Mutating a nanobody against an archaeal DUF5678 protein

The target is a DUF5678 domain-containing protein from a Euryarchaeota archaeon: MMVNPSEALEAINRERVNQEWINKSLPSLRRKFGDRYIAVRARKVIDSDKDFEKLLARVRKLSDSGSVTIEYVTALEYLWLL

The starting binder is a nanobody, numbered sequentially along its chain: QVQLQESGGGLVQAGGSLRLSCKASGIFDGPKSWTWYRQAPGKERELVALITVDDPTATVDSVKGRFTISRDNVQNTVYLEMNNLKPEDTAVYYCNADPDDLLDDYWGQGTQVTVSS

This is the structural model for those sequences.
Amino acid sequence: MMVNPSEALEAINRERVNQEWINKSLPSLRRKFGDRYIAVRARKVIDSDKDFEKLLARVRKLSDSGSVTIEYVTALEYLWLL
Amino acid sequence: QVQLQESGGGLVQAGGSLRLSCKASGIFDGPKSWTWYRQAPGKERELVALITVDDPTATVDSVKGRFTISRDNVQNTVYLEMNNLKPEDTAVYYCNADPDDLLDDYWGQGTQVTVSS
């Protein structure tokens, strides 16, 4: 796939925004999605699965899968929030 | 309380078109994002299209160029315009509305789309 520099910069920025949102939302994400992989696009969890490969396969079917961040959400509480 | 009401499903011949609608009641300012999902018998639910306030829409590759998601913020309604329908598009279609970044999202009860050959 050919990627021009402007598209690469936009992808980096989208990843940063998703990651920042995940970090800010982590307490809520742990409550709803503990011990699962989540797929995040535009500050929304669009899908989740305990199985990374199943989740990735579904994400790759999206028209702009490069805008999706996949992250594991651990269910370990309190020690990570303090 | 928020409820989502879907409409526009039905039986259509291959090559035909349908427009699905989903209206949210109880949300004054409209949701941050709308998503259409579908689920065919024996398969996992899959995302079909997503529209947000800030980002380009996303669609699953199998419907690219055939389905268009749009929204009407005044009517608190999302649409899925489906053209050139194929038998593999047969599924129950669900709308999903996410009011903001941290609240629980809301689901419609689904509308059946059946595409005959």

All structures and effects on binding here are a prediction model's estimates, and none has been measured.

Is a candidate with S to D at position 33 a stronger binder than the starting design, a weaker one, or unchanged? It is predicted to be much weaker. The CDR1 serine only grazes the target's K44, and with aspartate the nanobody has no reliable modelled placement. An acid near a lysine sounds attractive, and the contacts do not explain the loss. The starting design remains the incumbent, the best so far.

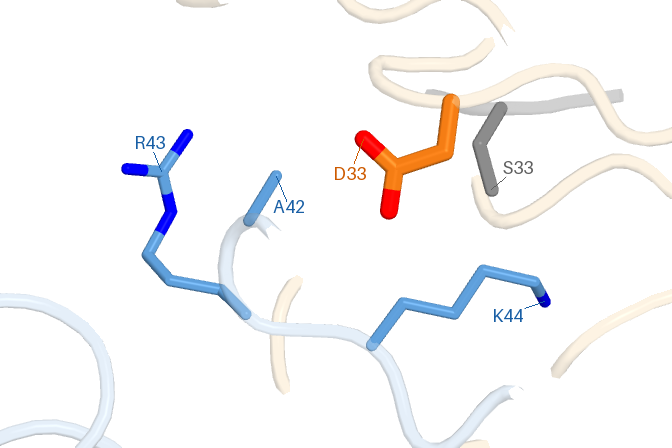
S to D at binder position 33 beside target A42, R43 and K44, with the old side chain gray, the new one orange and the target's residues blue. Each close-up shows one of several predicted models, with close polar atoms joined by dashes; a bond that most other predictions lack is treated as absent in the text.

Which binds more strongly, the incumbent or a candidate with S to D at position 33 and D to E at position 105? The incumbent, by a wide predicted margin. Its CDR3 residue D105 forms a salt bridge with the target's K44. Glutamate keeps that charge, but the candidate cannot be placed with confidence. The mutation at 33 does this alone, so we learn little about 105.

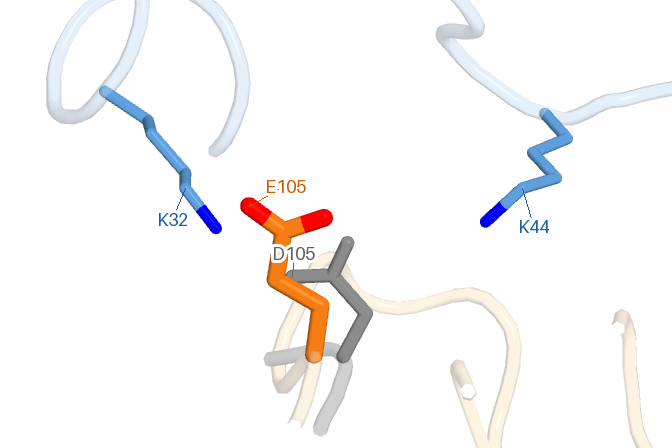
D to E at binder position 105, with target K32 and K44.

What happens to recognition with F to T at position 28, S to D at position 33 and P to T at position 56? Predicted recognition suffers badly. The binder's F28 has no lasting target contact, while P56 in CDR2 hydrogen bonds through its backbone to the target's R41. The binding position again becomes uncertain, and with D33 present, neither threonine can be judged.

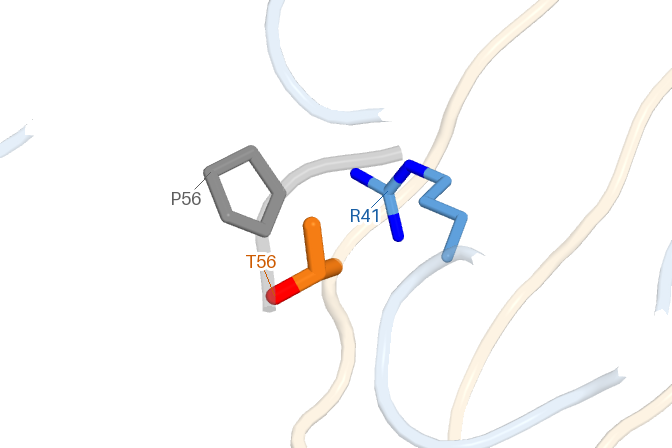
P to T at binder position 56, with target R41.

Would P to D at position 56, with D to E at position 104, mature affinity? No, predicted affinity erodes. The binder's D56 makes a salt bridge with the target's R41, while position 104 in CDR3 only brushes the target's K32 with either acid. The nanobody also shifts. Its S33, L50 and T57 gain contacts, but L47 leaves the target's I46, L50 leaves R41, and N96 loses its hydrogen bond to K44. The new salt bridge apparently does not repay this rearrangement.

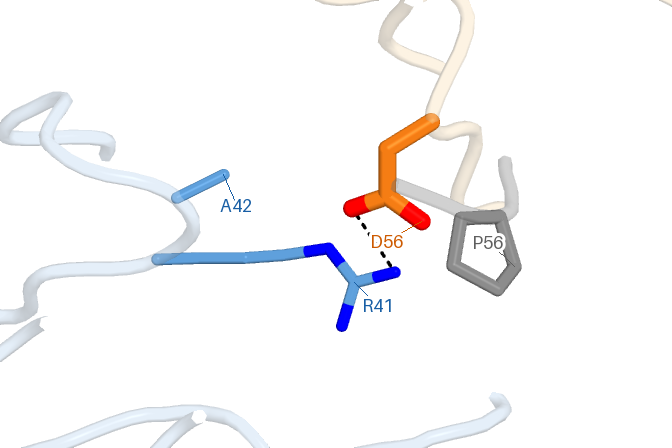
P to D at binder position 56, with target R41 and A42.

Do L to W at position 50 and T to S at position 59 do anything to binding? Yes, they greatly weaken it in the prediction. In the incumbent's CDR2, L50 rests against the target's R41, and T59 hydrogen bonds to the target's loop residue S63, including backbone to backbone. With a bulkier ring at one site and a methyl group gone from the other, no convincing complex emerges. The two effects cannot be separated.

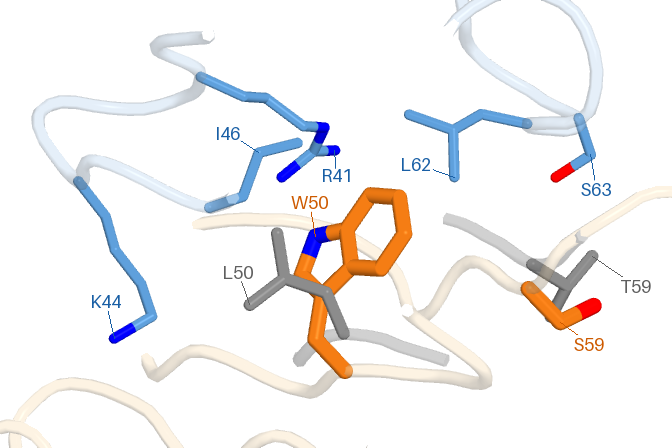
L to W at binder position 50 and T to S at 59, with target R41, K44, I46, L62 and S63.

If you order a candidate with T to K at position 35, L to Y at position 50 and N to I at position 96, should you expect better or worse binding? Expect far worse. The binder's T35 lies at the edge of the target's K44, and N96 in CDR3 hydrogen bonds to that lysine. The candidate brings a positive charge near it, removes the bonding amide and enlarges the residue beside the target's R41. Any of these might explain why its placement is unresolved.

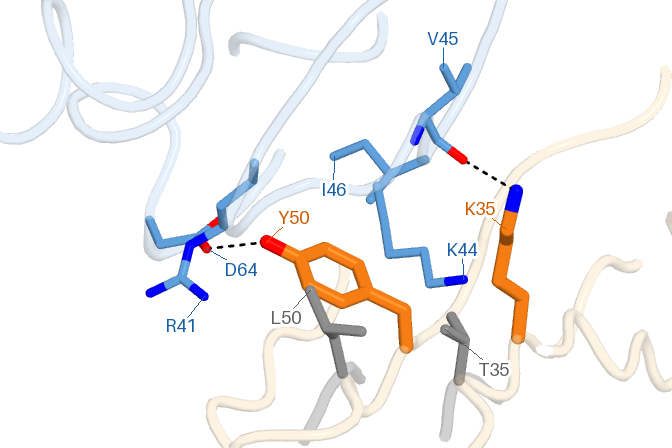
L to Y at binder position 50 and T to K at 35, with target R41, K44, V45, I46 and D64.

Do L to W at position 50, T to Y at position 59 and D to E at position 104 make a stronger, weaker or unchanged binder? A weaker one, as modelled. The binder's W50 lies against the target's R41 and A42, and Y59 keeps the hydrogen bonds to S63, as backbone bonds can after a side chain changes. The binder's K64 also reaches S63, while E104 loses its slight contact with the target's K32. Tryptophan can thus be accommodated, and the contacts do not clearly explain the decline.

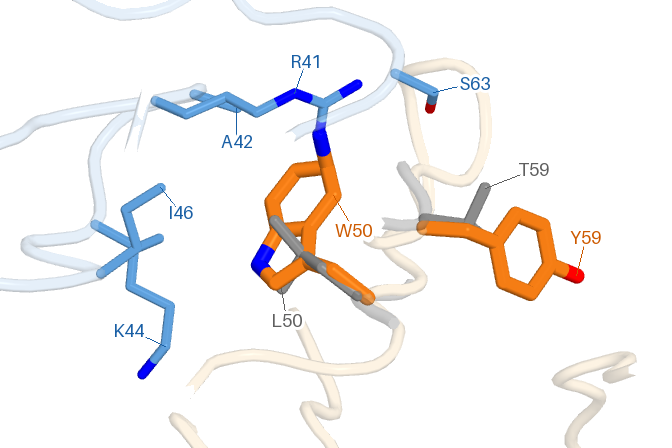
L to W at binder position 50 and T to Y at 59, with target R41, A42, K44, I46 and S63.

How does K to T at position 32 rank against the incumbent? The incumbent is predicted to bind more strongly. The binder's K32, in CDR1, hydrogen bonds to the backbone of the target's R43, and threonine makes no steady contact. The binder's D101 also loses its packing and salt bridge with R43, although T52 gains contact with the target's A42. The lysine's reach probably helps hold this target loop in position for CDR3.

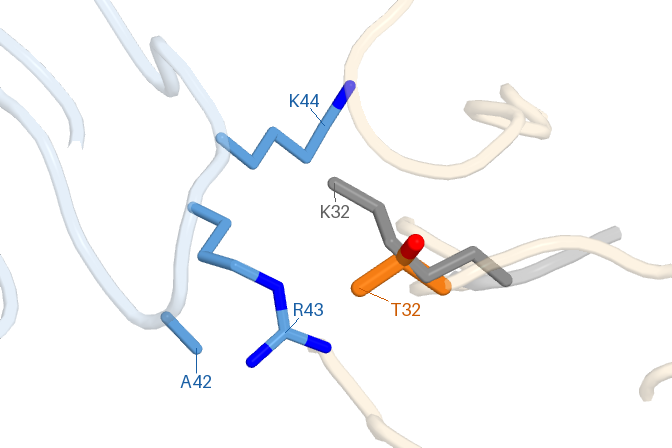
K to T at binder position 32, with target A42, R43 and K44.

How does N to Y at position 96 affect recognition? It suffers severely in the prediction. The binder's asparagine hydrogen bonds to the target's K44, and tyrosine leaves the model unsure where the nanobody sits. This mutation comes alone, which suggests that the spot beside the lysine suits a compact polar group.

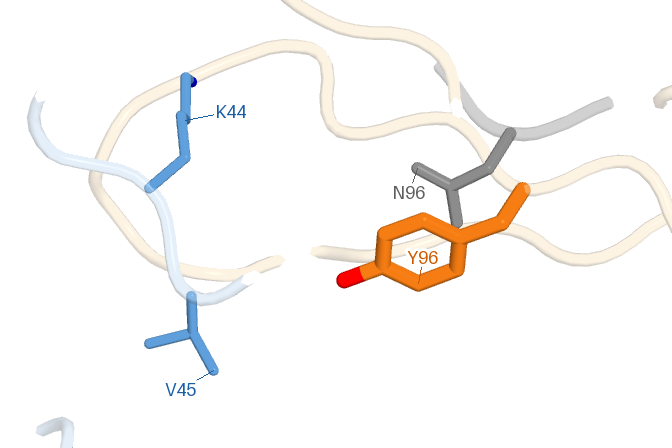
N to Y at binder position 96, with target K44 and V45.

Would V to D at position 53, with P to T at position 56, count as affinity maturation? Yes, computed affinity improves, and this candidate becomes the incumbent. Neither residue at CDR2 position 53 steadily touches the target, and T56 only skims the target's R41, where proline made a backbone hydrogen bond. The contacts do not account for the gain. Extra negative charge near a basic surface or a freer loop could help, but neither mutation is tested alone.

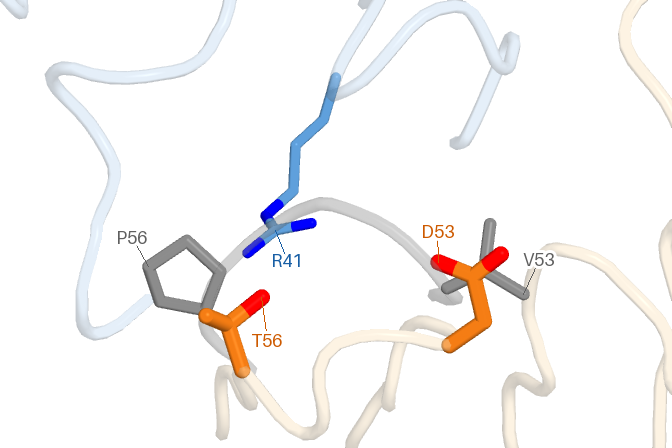
P to T at binder position 56 and V to D at 53, with target R41.

Do K to P at position 32 and T to I at position 57 affect binding at all? Yes, modelled binding weakens sharply, and no dependable placement remains. The incumbent's K32 hydrogen bonds to the backbone of the target's A42 and R43, while its T57 in CDR2 lightly touches R41, S63 and D64. Proline cannot donate those bonds, which fits the earlier loss with threonine at 32, though the isoleucine may contribute.

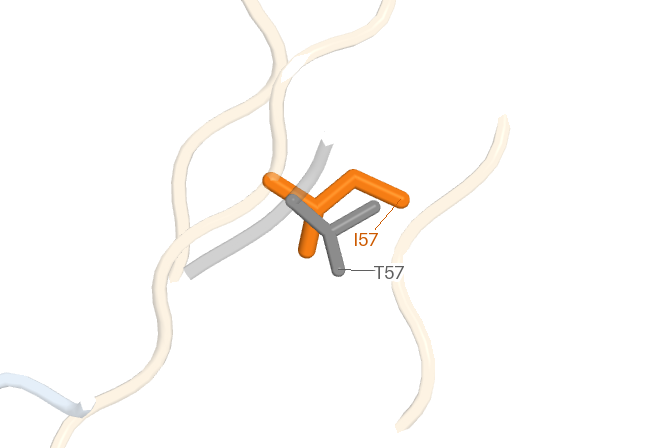
T to I at binder position 57, with no target residue close enough to be drawn.

Suppose you order T to R at position 56 with N to Q at position 96: would binding be better or worse? Far worse, the prediction says, with the arrangement of the complex left in doubt. Arginine puts a positive charge where the binder's threonine grazes the target's R41. Glutamine keeps the amide that bonds to the target's K44 but holds it farther out. Repulsion and excess length are both plausible causes.

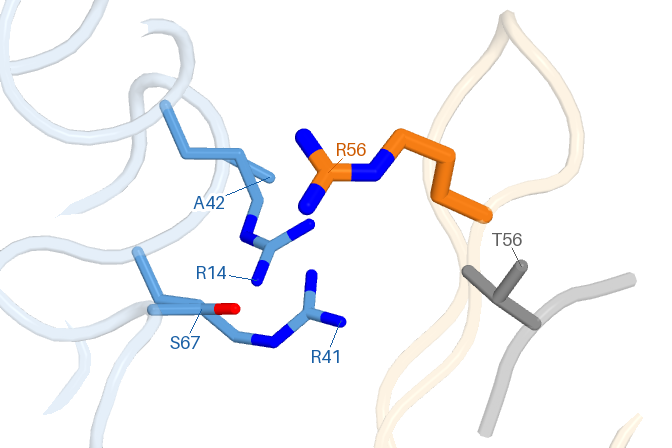
T to R at binder position 56, with target R14, R41, A42 and S67.

Stronger, weaker or unchanged: where does L to V at position 103 belong? It is predicted stronger and becomes the incumbent. This CDR3 residue nestles against W21, S28 and L29 on a target helix. Valine keeps those contacts, although the leucine's backbone hydrogen bond to the target's K32 disappears. The smaller hydrophobic side chain may simply fit this patch more comfortably.

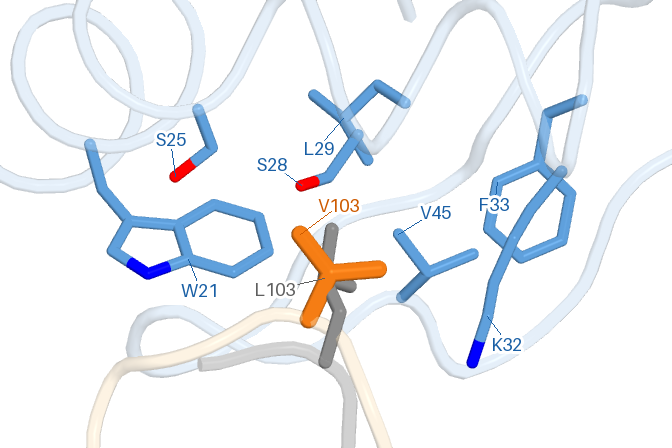
L to V at binder position 103, with target W21, S25, S28, L29, K32, F33 and V45.

Which holds the target more tightly, the incumbent or a candidate with S to D at position 33 and T to I at position 57? The incumbent is expected to, by far. The binder's D33 now lies against the target's K44 and forms a salt bridge, while I57 trades faint contacts with R41 and D64 for one with S63. These contacts do not explain so large a drop. Both candidates with I57 fare badly, but each carries another mutation.

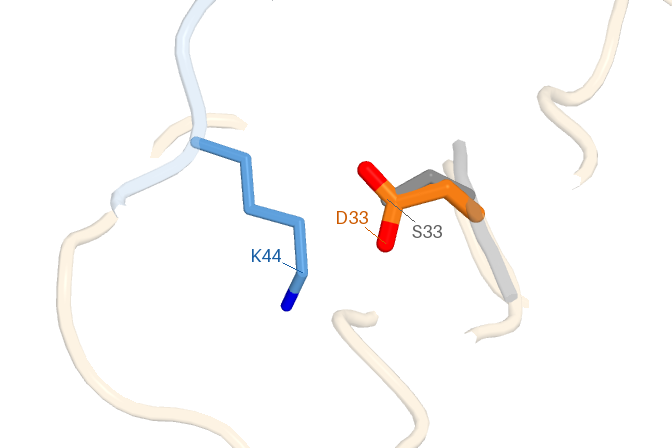
S to D at binder position 33, with target K44.

What do T to S at position 52, D to T at position 98 and L to S at position 102 do for recognition? Modelled recognition improves, and all three pass into the new incumbent. In CDR2, S52 hydrogen bonds to the target's R41, which threonine only brushed. In CDR3, T98 replaces a salt bridge to the target's K44 with a hydrogen bond, and position 102 stays on the fringe of the target's W21. The binder's D53 gains a salt bridge with R43 and its L50 reaches I46, though its K32 now sits near the like charge of R43. Small polar residues may let the loops settle better, but the credit belongs to the set.

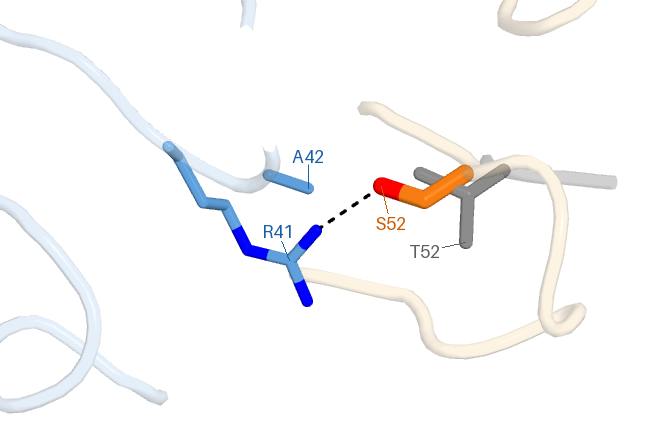
T to S at binder position 52, with target R41 and A42.

Is D to E at position 105 an affinity-maturing mutation? No, predicted affinity stays about flat, and the incumbent stands. Either acid forms salt bridges with the target's K32 and K44, so charge seems to matter more than length here. The binder's K32 loses its bond to the target's R43 backbone, and L47 loses contact with the target's L62, at little apparent cost.

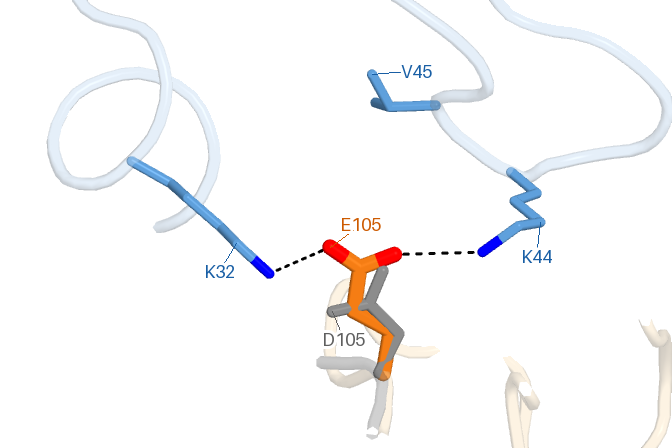
D to E at binder position 105, with target K32, K44 and V45.

Does S to D at position 33 do anything to this incumbent's binding? Not really: it is predicted to be neutral and is not kept. Aspartate sits more closely against the target's K44 than serine does, and the binder's K32 gains a hydrogen bond to the target's A42 backbone. The same mutation severely hurts the starting design in the model, so its effect evidently depends on the surrounding sequence.

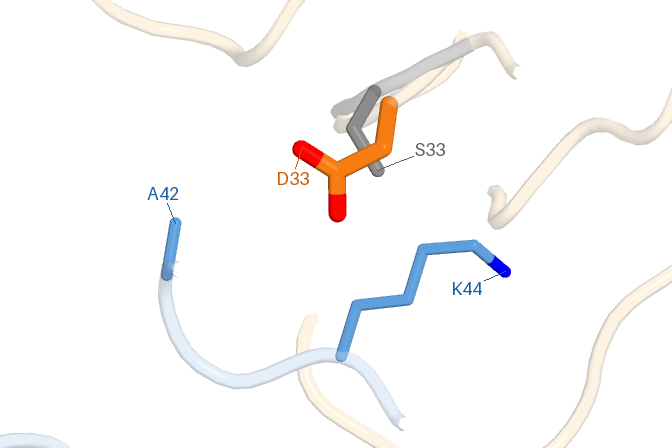
S to D at binder position 33, with target A42 and K44.

Would ordering S to E at position 33 get you a better or a worse binder? A worse one, by prediction, so serine stays. Where serine just touches the target's K44, glutamate presses against it and reaches R41 for a salt bridge. The contacts look favorable and leave the decline unexplained.

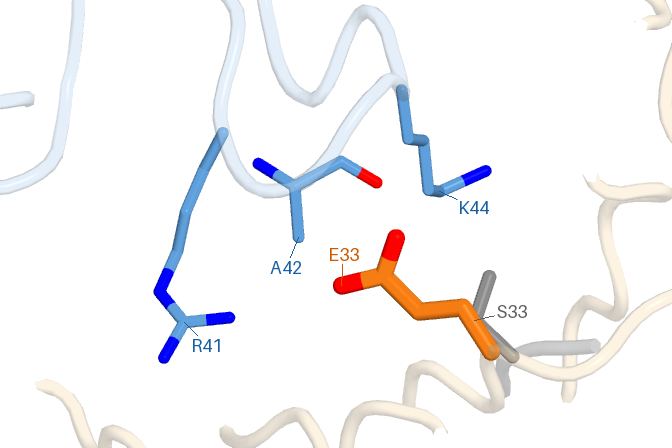
S to E at binder position 33, with target R41, A42 and K44.

The best design overall carries T to S at position 52, V to D at 53, P to T at 56, D to T at 98, L to S at 102 and L to V at 103. It is predicted to bind far better than the start, with a confidently modelled interface: QVQLQESGGGLVQAGGSLRLSCKASGIFDGPKSWTWYRQAPGKERELVALISDDDTTATVDSVKGRFTISRDNVQNTVYLEMNNLKPEDTAVYYCNATPDDSVDDYWGQGTQVTVSS

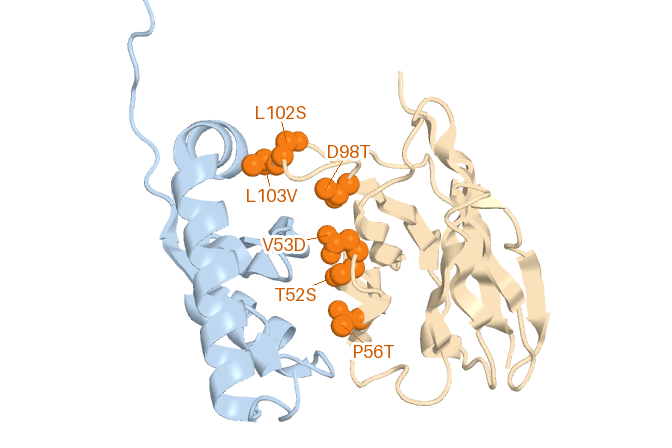
The whole final complex, with the target pale blue, the binder pale orange and side chains that differ from the start as orange spheres.

The predictions favor a binder that meets this target's basic surface with small polar groups and well-placed acids. Binder S52 and T56 hydrogen bond to the target's R41, and N96 and T98 to its K44. Binder D53 pairs with R43, D101 with K24 and R43, and an acid at 105 with the target's K32 and K44. The binder's own K32 supplies a long donor to the R43 backbone.

Modest hydrophobic side chains are favored elsewhere: binder V103 against the target's W21, S28 and L29, L47 against I46 and L62, and L50 against R41 and I46. Binder Y37, T59 and D61, unchanged from the start, hydrogen bond to the backbones of the target's I46, S63 and K61 respectively.

The predictions argue against replacing the binder's K32 or N96, and against glutamate at 33. Aromatics at 50, isoleucine at 57 and aspartate or arginine at 56 also look unpromising, though they appear only in combinations. Above all, a new salt bridge is no guarantee, since several candidates gain one and are still predicted to bind less well.